User: The target is alpha-ribazole phosphatase, with this sequence: MEIYLIRHTKPDCDTGICYGQADIEISGTEEELNSIKNKLTNTKKAIYYTSPLKRCLKLAEYLGNSKFISDKRIMEINFGDWELKKWTLIENQEIFQNWRNNFVEVSCPNGESFLDLYQRSIEFFEEIIKKDHQEVAIVTHAGVIRCILSYILEIPLKKVPNLQIDYGSVSKIKILDYVTKVEYINK

The starting design is a 63-residue minibinder: MKRTYEAELRRIVPLDEDKGLYLANFWVFAPDGRRDFFRPLKIDAAEADALRPYKGKRVTVTL

Computed backbone of the complex, before any changes:
């Protein structure tokens, strides 16, 4: 099985604004969407899965010719009360210091921890790899992609921010009988 | 509160190696033998070393 991990294009949002599950509009042009499509080789028969957030749905619709399966488990981390606030204001909160010191296990206020994101992302991934598909494309968010790659590569979960996953990037995985290979990251 | 389950150990992933913390990732089975739910379990380094030979095998877990 070959799996493409696709991060959505840049959302239409001011810089320095926190968003995770906030359903922000996409700003991606047709040229940007086509650029991502050109990174995908031989995907005519690929099964498309997508986050239900608009920034992923619009890309999945373009890439999969409106044929895709939506799954809530591959939504971005829920930042809870921090959603749509300026990071500069969030950083002044005492609870932010606790979260920064252990973002893996400490939940955002009324939101998720990174471990919560990991559990639902890897549950989804482990279900996908059991299916009888030759090619799968997963349109999702940087947090989900980092979780999946950390799981495969056994990277310490606290160190996943070291993985660069750009807007519109593609990462490729091959599932073989005895090994899971990462072909490329952040292309 | 705690219960014993049949499970398959999928992977062991580091959580924080400086603290000797790992995640053991299990598929937990229903009584009928189908996959029921996925559970990452936080474990220490000694538990991780003990579990590594059982990767891909059926085990009993208490959750």
């Amino acid at each position: 099985m070959e799996i493409y991990l696709i991060r959505h294009t840049k959302p239409d949002c001011d810089t320095g604004i926190c968003y995770g599950q906030a359903d922000i509009e996409i700003s991606g042009t047709e040229e940007e969407l086509n650029s991502i499509k050109n990174k995908l080789t031989n995907t005519k028969k690929a099964i498309y899965y997508t986050s239900p957030l608009k920034r992923c749905l619009k890309l999945a619709e373009y890439l999969g010719n409106s044929k895709f399966i939506s799954d809530k488990r591959i939504m971005e981390i829920n930042f809870g009360d921090w959603e749509l606030k300026k990071w500069t204001l969030i950083e002044n909160q005492e609870i932010f210091q606790n979260w920064r010191n252990n973002f893996v296990e400490v939940s955002c206020p009324n939101g998720e921890s990174f471990l919560d994101l990991y559990q639902r992302s890897i549950e989804f991934f482990e279900e996908i790899i059991k299916k009888d598909h030759q090619e799968v494309a997963i349109v999702t968010h940087a947090g989900v992609i980092r979780c999946i790659l950390s799981y495969i590569l056994e990277i310490p979960l606290k160190k996943v921010p070291n993985l660069q996953i750009d807007y519109g990037s593609v990462s490729k995985i091959k599932i073989l009988d005895y090994v899971t290979k990462v072909e490329y990251i952040n292309k | 509160m705690k219960r014993t389950y049949e499970a398959e150990l999928r992977r062991i992933v580091p959580l924080d190696e400086d603290k000797g913390l790992y995640l053991a990732n299990f598929w937990v089975f229903a009584p009928d033998g189908r996959r029921d739910f996925f559970r990452p379990l936080k474990i220490d380094a000694a538990e991780a070393d003990a579990l590594r030979p059982y990767k891909g095998k059926r085990v009993t877990v208490t959750l």

Where on the target does it sit?

Reply: It lays three strands across a site made of helices and loops. The target's Tyr118, Ile122 and Tyr151 form a largely hydrophobic patch, bordered by charged residues including Glu105, Glu123, Glu126, Lys130 and Lys158. Every structure and binding verdict here comes from computation, not from measurement. Each trial makes a change to the baseline, meaning the best design so far.

User: What does R11I do, in the binder's first strand?

Reply: It gives a poorer predicted binder than the starting design, so Arg11 stays. Isoleucine still rests against the target's Tyr151 and adds contact with Glu154, but the binder's Val13 loses its own contact with Tyr151. The branched side chain may disturb how this stretch of strand lies on the target.

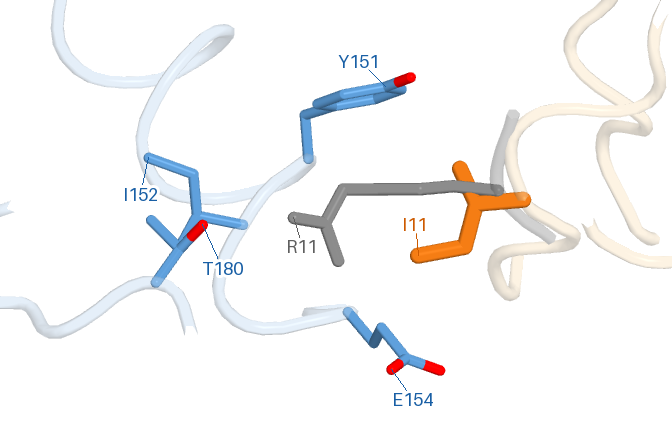
R11I, with the old side chain in gray, the new one in orange, and target residues Tyr151, Ile152, Glu154 and Thr180 in blue. Here and below, any dashes link polar atoms that lie close in one sampled model; the discussion ignores those that don't recur across predictions.

User: How about K42H, in the third strand?

Reply: The result is a comparable predicted binder, and the baseline stands. The salt bridge from Lys42 to the target's Glu105 becomes a hydrogen bond from histidine, while the binder's Leu15 loses contact with the target's Leu157. A polar link to Glu105 appears to be an adequate substitute for the charge pair.

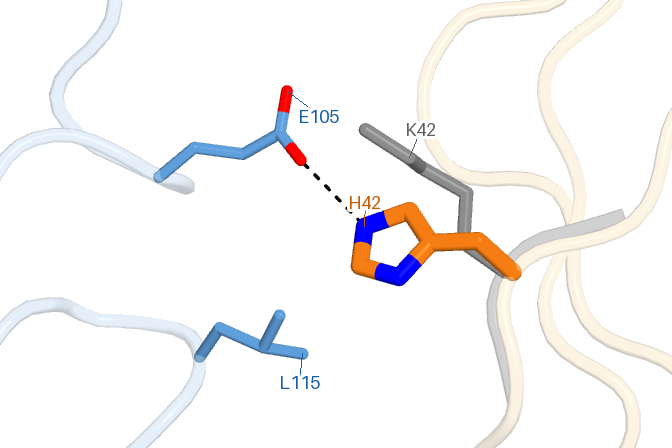
K42H beside the target's Glu105 and Leu115.

User: What happens with P14D, in the first strand?

Reply: That design is a poorer predicted binder and is dropped. Pro14 fits against the target's Glu154 and Pro156 and makes a backbone hydrogen bond with Leu157. Aspartate preserves the bond and the Pro156 contact but loses Glu154, plausibly because a negative charge is unwelcome beside a glutamate.

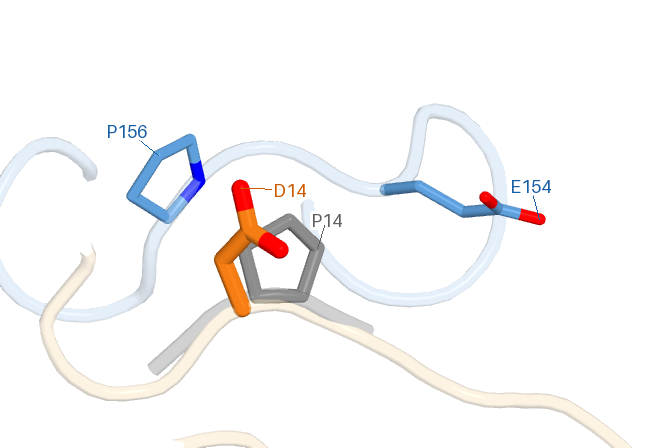
P14D with the target's Glu154 and Pro156.

User: And K55I, in a binder loop?

Reply: It makes a similar predicted binder, so Lys55 remains. The lysine only grazes the target's Glu154 in this baseline, and isoleucine makes no consistent target contact. There seems to be little to lose.

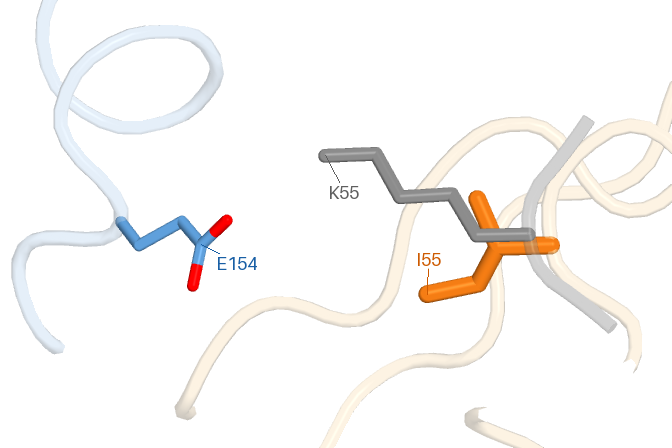
K55I and the target's Glu154.

User: Back at binder position 42, what does K42A do?

Reply: With alanine, the design is a poorer predicted binder, and the change is discarded. The salt bridge to the target's Glu105 disappears, and the methyl group finds nothing in its place. Read alongside the histidine trial, this suggests that the position needs a polar side chain able to reach Glu105.

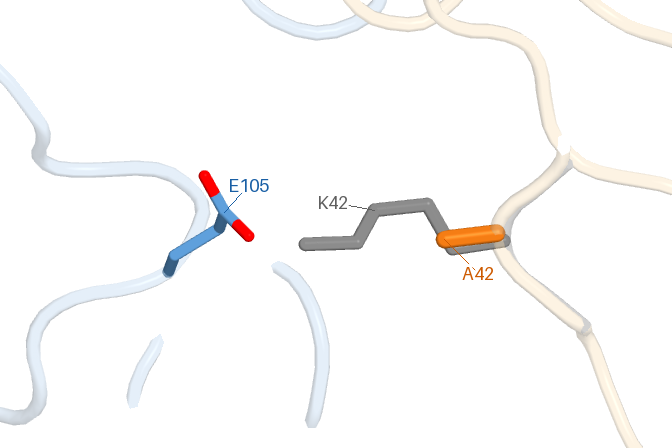
K42A shown with the target's Glu105.

User: What comes of W27R, in the second strand?

Reply: This is a better predicted binder and becomes the baseline. Trp27 lies across the target's Glu123, Glu126 and Glu127, an acidic stretch of helix. Arginine instead forms a salt bridge with Glu126 and a hydrogen bond to its backbone, and it leans on the target's Lys130 despite their shared charge.

Nearby, the binder's Arg35 leaves Lys130 to pair with Glu127, though it also approaches the target's positive Arg73, and the binder's Phe38 gains contact with the target's Gln119. The likely lesson is that this acidic surface suits a flexible cation more than a bulky aromatic ring.

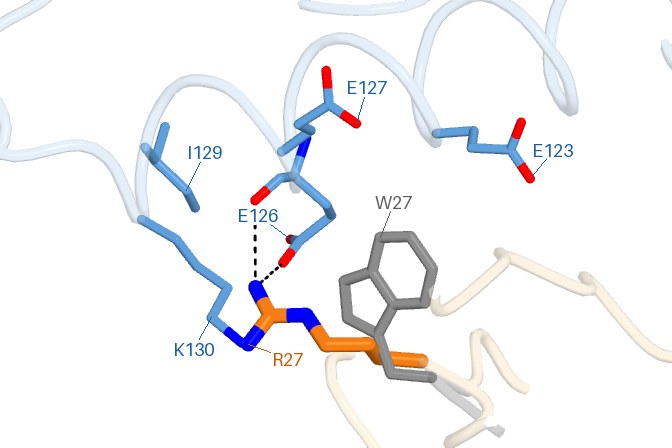
W27R among the target's Glu123, Glu126, Glu127, Ile129 and Lys130.

User: How does R11Y fare on that baseline?

Reply: It yields a far poorer predicted binder and is not kept. Where Arg11 lies against the target's Tyr151, tyrosine also reaches Tyr118 and Ile122, and the binder's Val13 picks up the target's Leu157. However, the binder's Asn25 no longer nestles against Tyr118, and its Arg35 loses both the Glu127 salt bridge and its closeness to Arg73. The ring may be gaining its contacts by shifting the binder out of a more favorable fit.

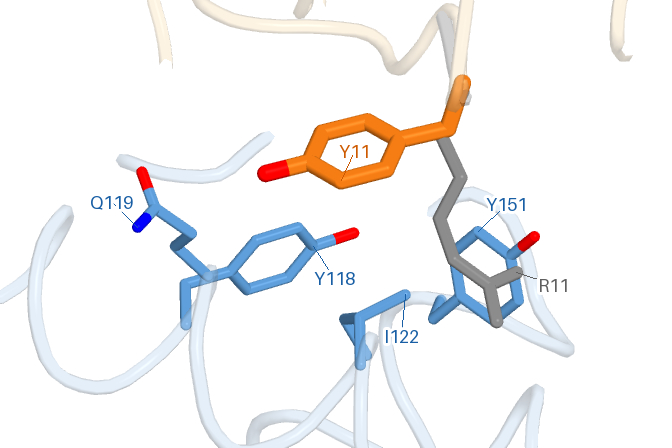
R11Y, with the old binder overlaid on the new pose, near the target's Tyr118, Gln119, Ile122 and Tyr151.

User: What about R39K, in the third strand?

Reply: As a predicted binder it is about equal to the baseline, which keeps Arg39. Arginine only brushes the target's Gln119 and Glu123, and lysine brushes Gln119 alone. Conserving the charge at such a marginal position probably alters little.

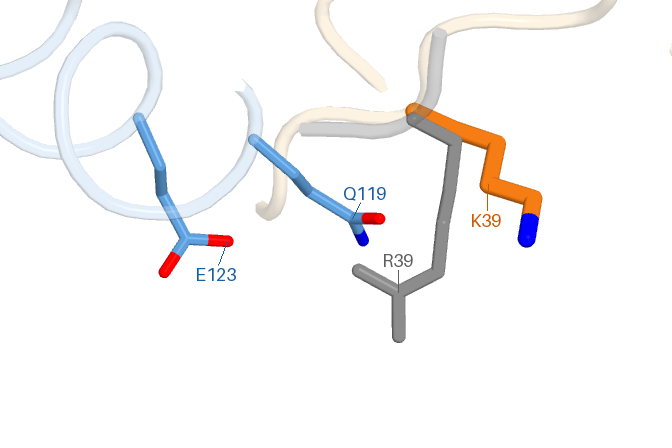
R39K near the target's Gln119 and Glu123.

User: And R11F, in the first strand?

Reply: A poorer predicted binder results, so Arg11 stays again. Phenylalanine keeps the target's Tyr151 and adds Glu154, but neighboring binder residues lose target contacts: Arg10 its close fit against Glu126, Val13 against Tyr151, and Pro14 against Glu154. Isoleucine, tyrosine and phenylalanine all add contacts locally while costing others, which suggests that a slender, flexible, positive side chain fits this spot more easily.

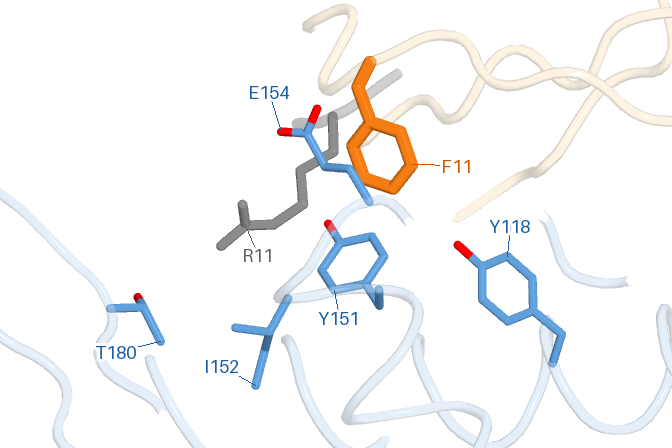
R11F with the target's Tyr118, Tyr151, Ile152, Glu154 and Thr180.

User: What does F38Y do, in the third strand?

Reply: The design becomes a far poorer predicted binder, and Phe38 is retained. Phenylalanine sits among the target's Tyr118, Gln119, Ile122, Glu123, Glu126 and Tyr151, with its backbone hydrogen-bonded to Glu123. Tyrosine loses that bond along with Tyr118, Gln119 and Tyr151. Its added hydroxyl may be too bulky or too polar for the hydrophobic patch.

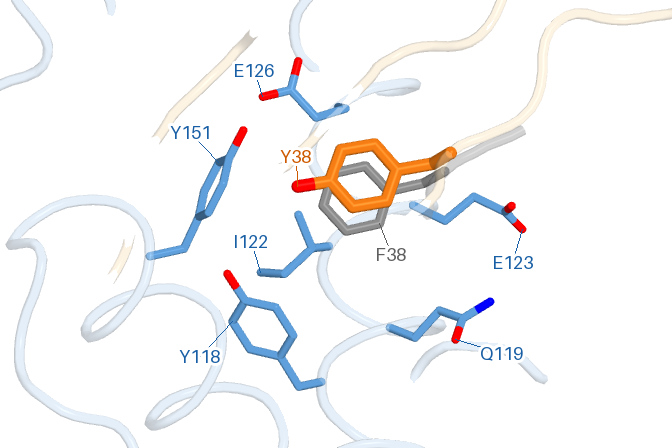
F38Y among the target's Tyr118, Gln119, Ile122, Glu123, Glu126 and Tyr151.

User: And F38M, at the same position?

Reply: Methionine gives a comparable predicted binder, leaving the baseline unchanged. It touches the same target residues as tyrosine, namely Ile122, Glu123 and Glu126, but preserves the backbone hydrogen bond. The binder's Asn25 and Arg35 also gain contact with the target's Ile122 and Glu127, respectively. Lost ring contacts alone therefore seem not to explain the tyrosine result; a nonpolar side chain that leaves the backbone seated may matter more.

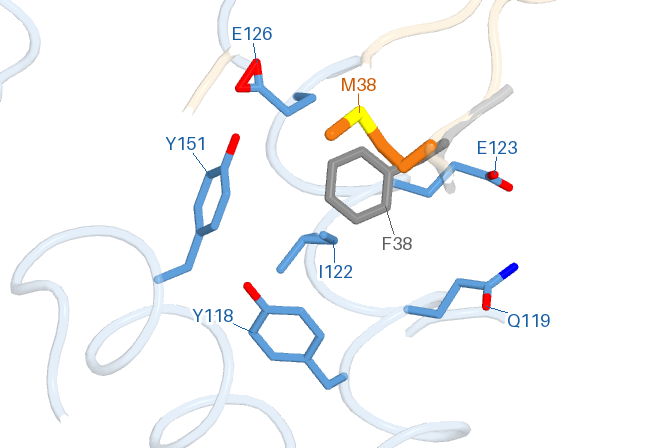
F38M among the target's Tyr118, Gln119, Ile122, Glu123, Glu126 and Tyr151.

User: How does L21R turn out, in the second strand?

Reply: It produces a better predicted binder and joins W27R in the baseline. Leu21 has no lasting contact with the target, whereas arginine reaches the target's Glu105 to form a salt bridge. Elsewhere, the binder's Arg11 gains a hydrogen bond to the target backbone at Ile152, its Arg27 loses the one at Glu126, and its Leu15 eases away from the target's Leu157. The new charge pair is the simplest explanation, though these shifts may contribute.

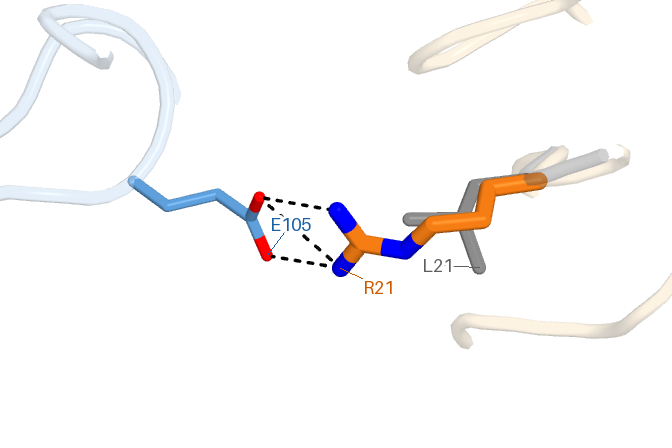
L21R and the target's Glu105.

User: What about L15I, in the first strand?

Reply: The isoleucine version is a better predicted binder, and it is carried forward. In the preceding baseline, Leu15 only skims the target's Val104, Glu105, Leu157 and Lys158. Ile15 settles against Val104 and makes backbone hydrogen bonds with Leu157 and Lys158, as leucine does in the starting design.

The binder's Glu17 also regains the target's Pro156, although its Arg11 loses a salt bridge to Glu154 and its Leu23 loses contact with Leu157. Beta-branched residues favor extended strands, so isoleucine may hold the backbone in position to pair with the target loop.

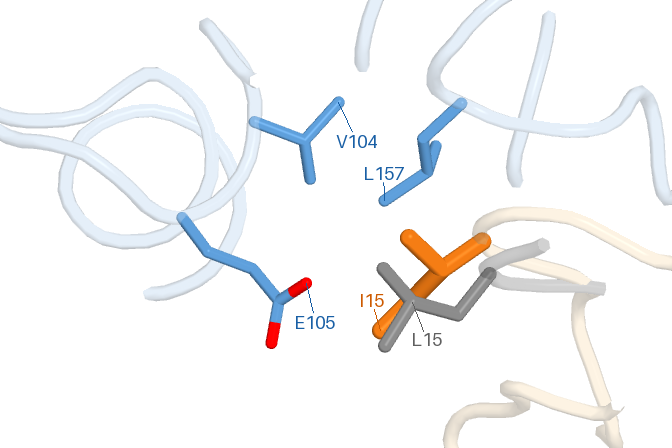
L15I beside the target's Val104, Glu105 and Leu157.

User: What happens with A30P, in a binder loop?

Reply: It is much the same as a predicted binder, and Ala30 stays. Neither residue engages the target consistently, and the loop apparently tolerates proline's rigidity without benefiting from it.

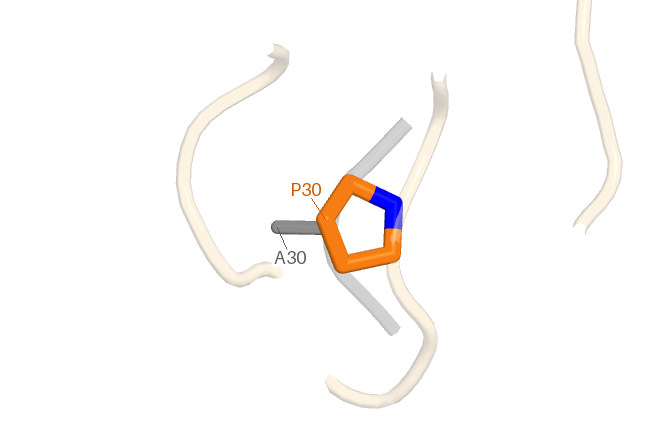
A30P, with no target residue close enough to be drawn.

User: And P40A, in the third strand?

Reply: This trial gives a similar predicted binder, so the baseline keeps Pro40. Proline rests on the target's Tyr118 and Gln119, while alanine keeps Tyr118 and meets Gln119 through a backbone hydrogen bond. The binder's Phe38 backbone also bonds to Gln119, and its Arg39 forms a salt bridge with the target's Glu123. These polar gains may simply offset the loss of the proline ring.

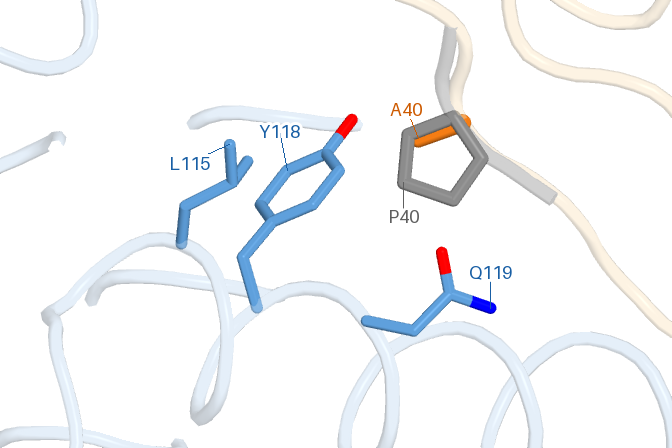
P40A with the target's Leu115, Tyr118 and Gln119.

User: What does K55R do, in a binder loop?

Reply: The two versions are comparable predicted binders, and the change is not adopted. In this baseline Lys55 forms a salt bridge with the target's Glu154, and arginine does likewise. Either positive side chain appears to serve.

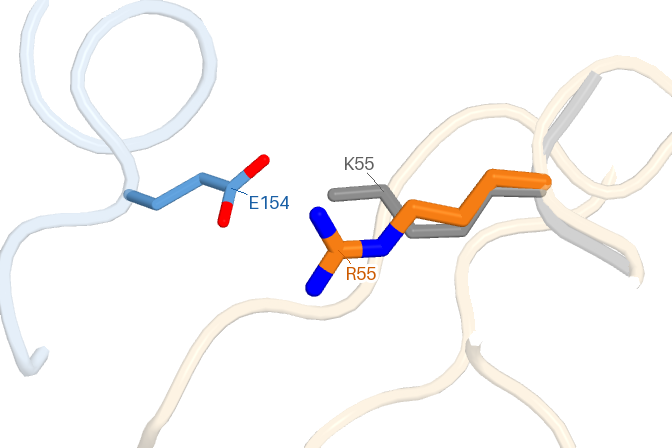
K55R near the target's Glu154.

User: Which design is best overall?

Reply: The one carrying W27R, L21R and L15I. It is a far better predicted binder than the starting design, and its interface is modelled with confidence.

Its sequence is: MKRTYEAELRRIVPIDEDKGRYLANFRVFAPDGRRDFFRPLKIDAAEADALRPYKGKRVTVTL

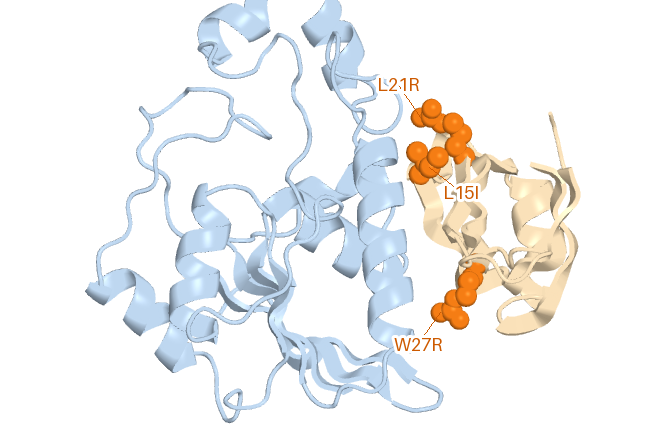
The whole final complex, with the target in pale blue, the binder in pale orange, and the side chains changed by L15I, L21R and W27R as orange spheres.

User: So what does this target want from a binder?

Reply: The predictions favor a snug, mostly nonpolar center. The binder's Leu23, Phe38 and Pro40 cover the helix around the target's Tyr118, to which the binder's Asn25 adds a hydrogen bond. Methionine is tolerated at position 38 and alanine at 40. Along the first strand, the binder's Val13, Pro14 and Ile15 supply nonpolar contacts, with backbone pairing at the target's Leu157 and Lys158, and isoleucine is preferred to leucine at 15.

Around that center, the predictions favor complementary charge. Binder arginines at 10 and 27 meet the target's Glu126, while Arg21 and a polar residue at 42, lysine or histidine, meet its Glu105. The binder's Asp16 and Asp18 pair with the target's Lys158, and its Asp36 with Lys130, though no trial tests these aspartates or Arg10.

They disfavor branched or aromatic replacements for the binder's Arg11, aspartate at 14, tyrosine at 38 and alanine at 42. Extra contacts from one side chain are not enough to improve predicted binding when its neighbors lose their fit.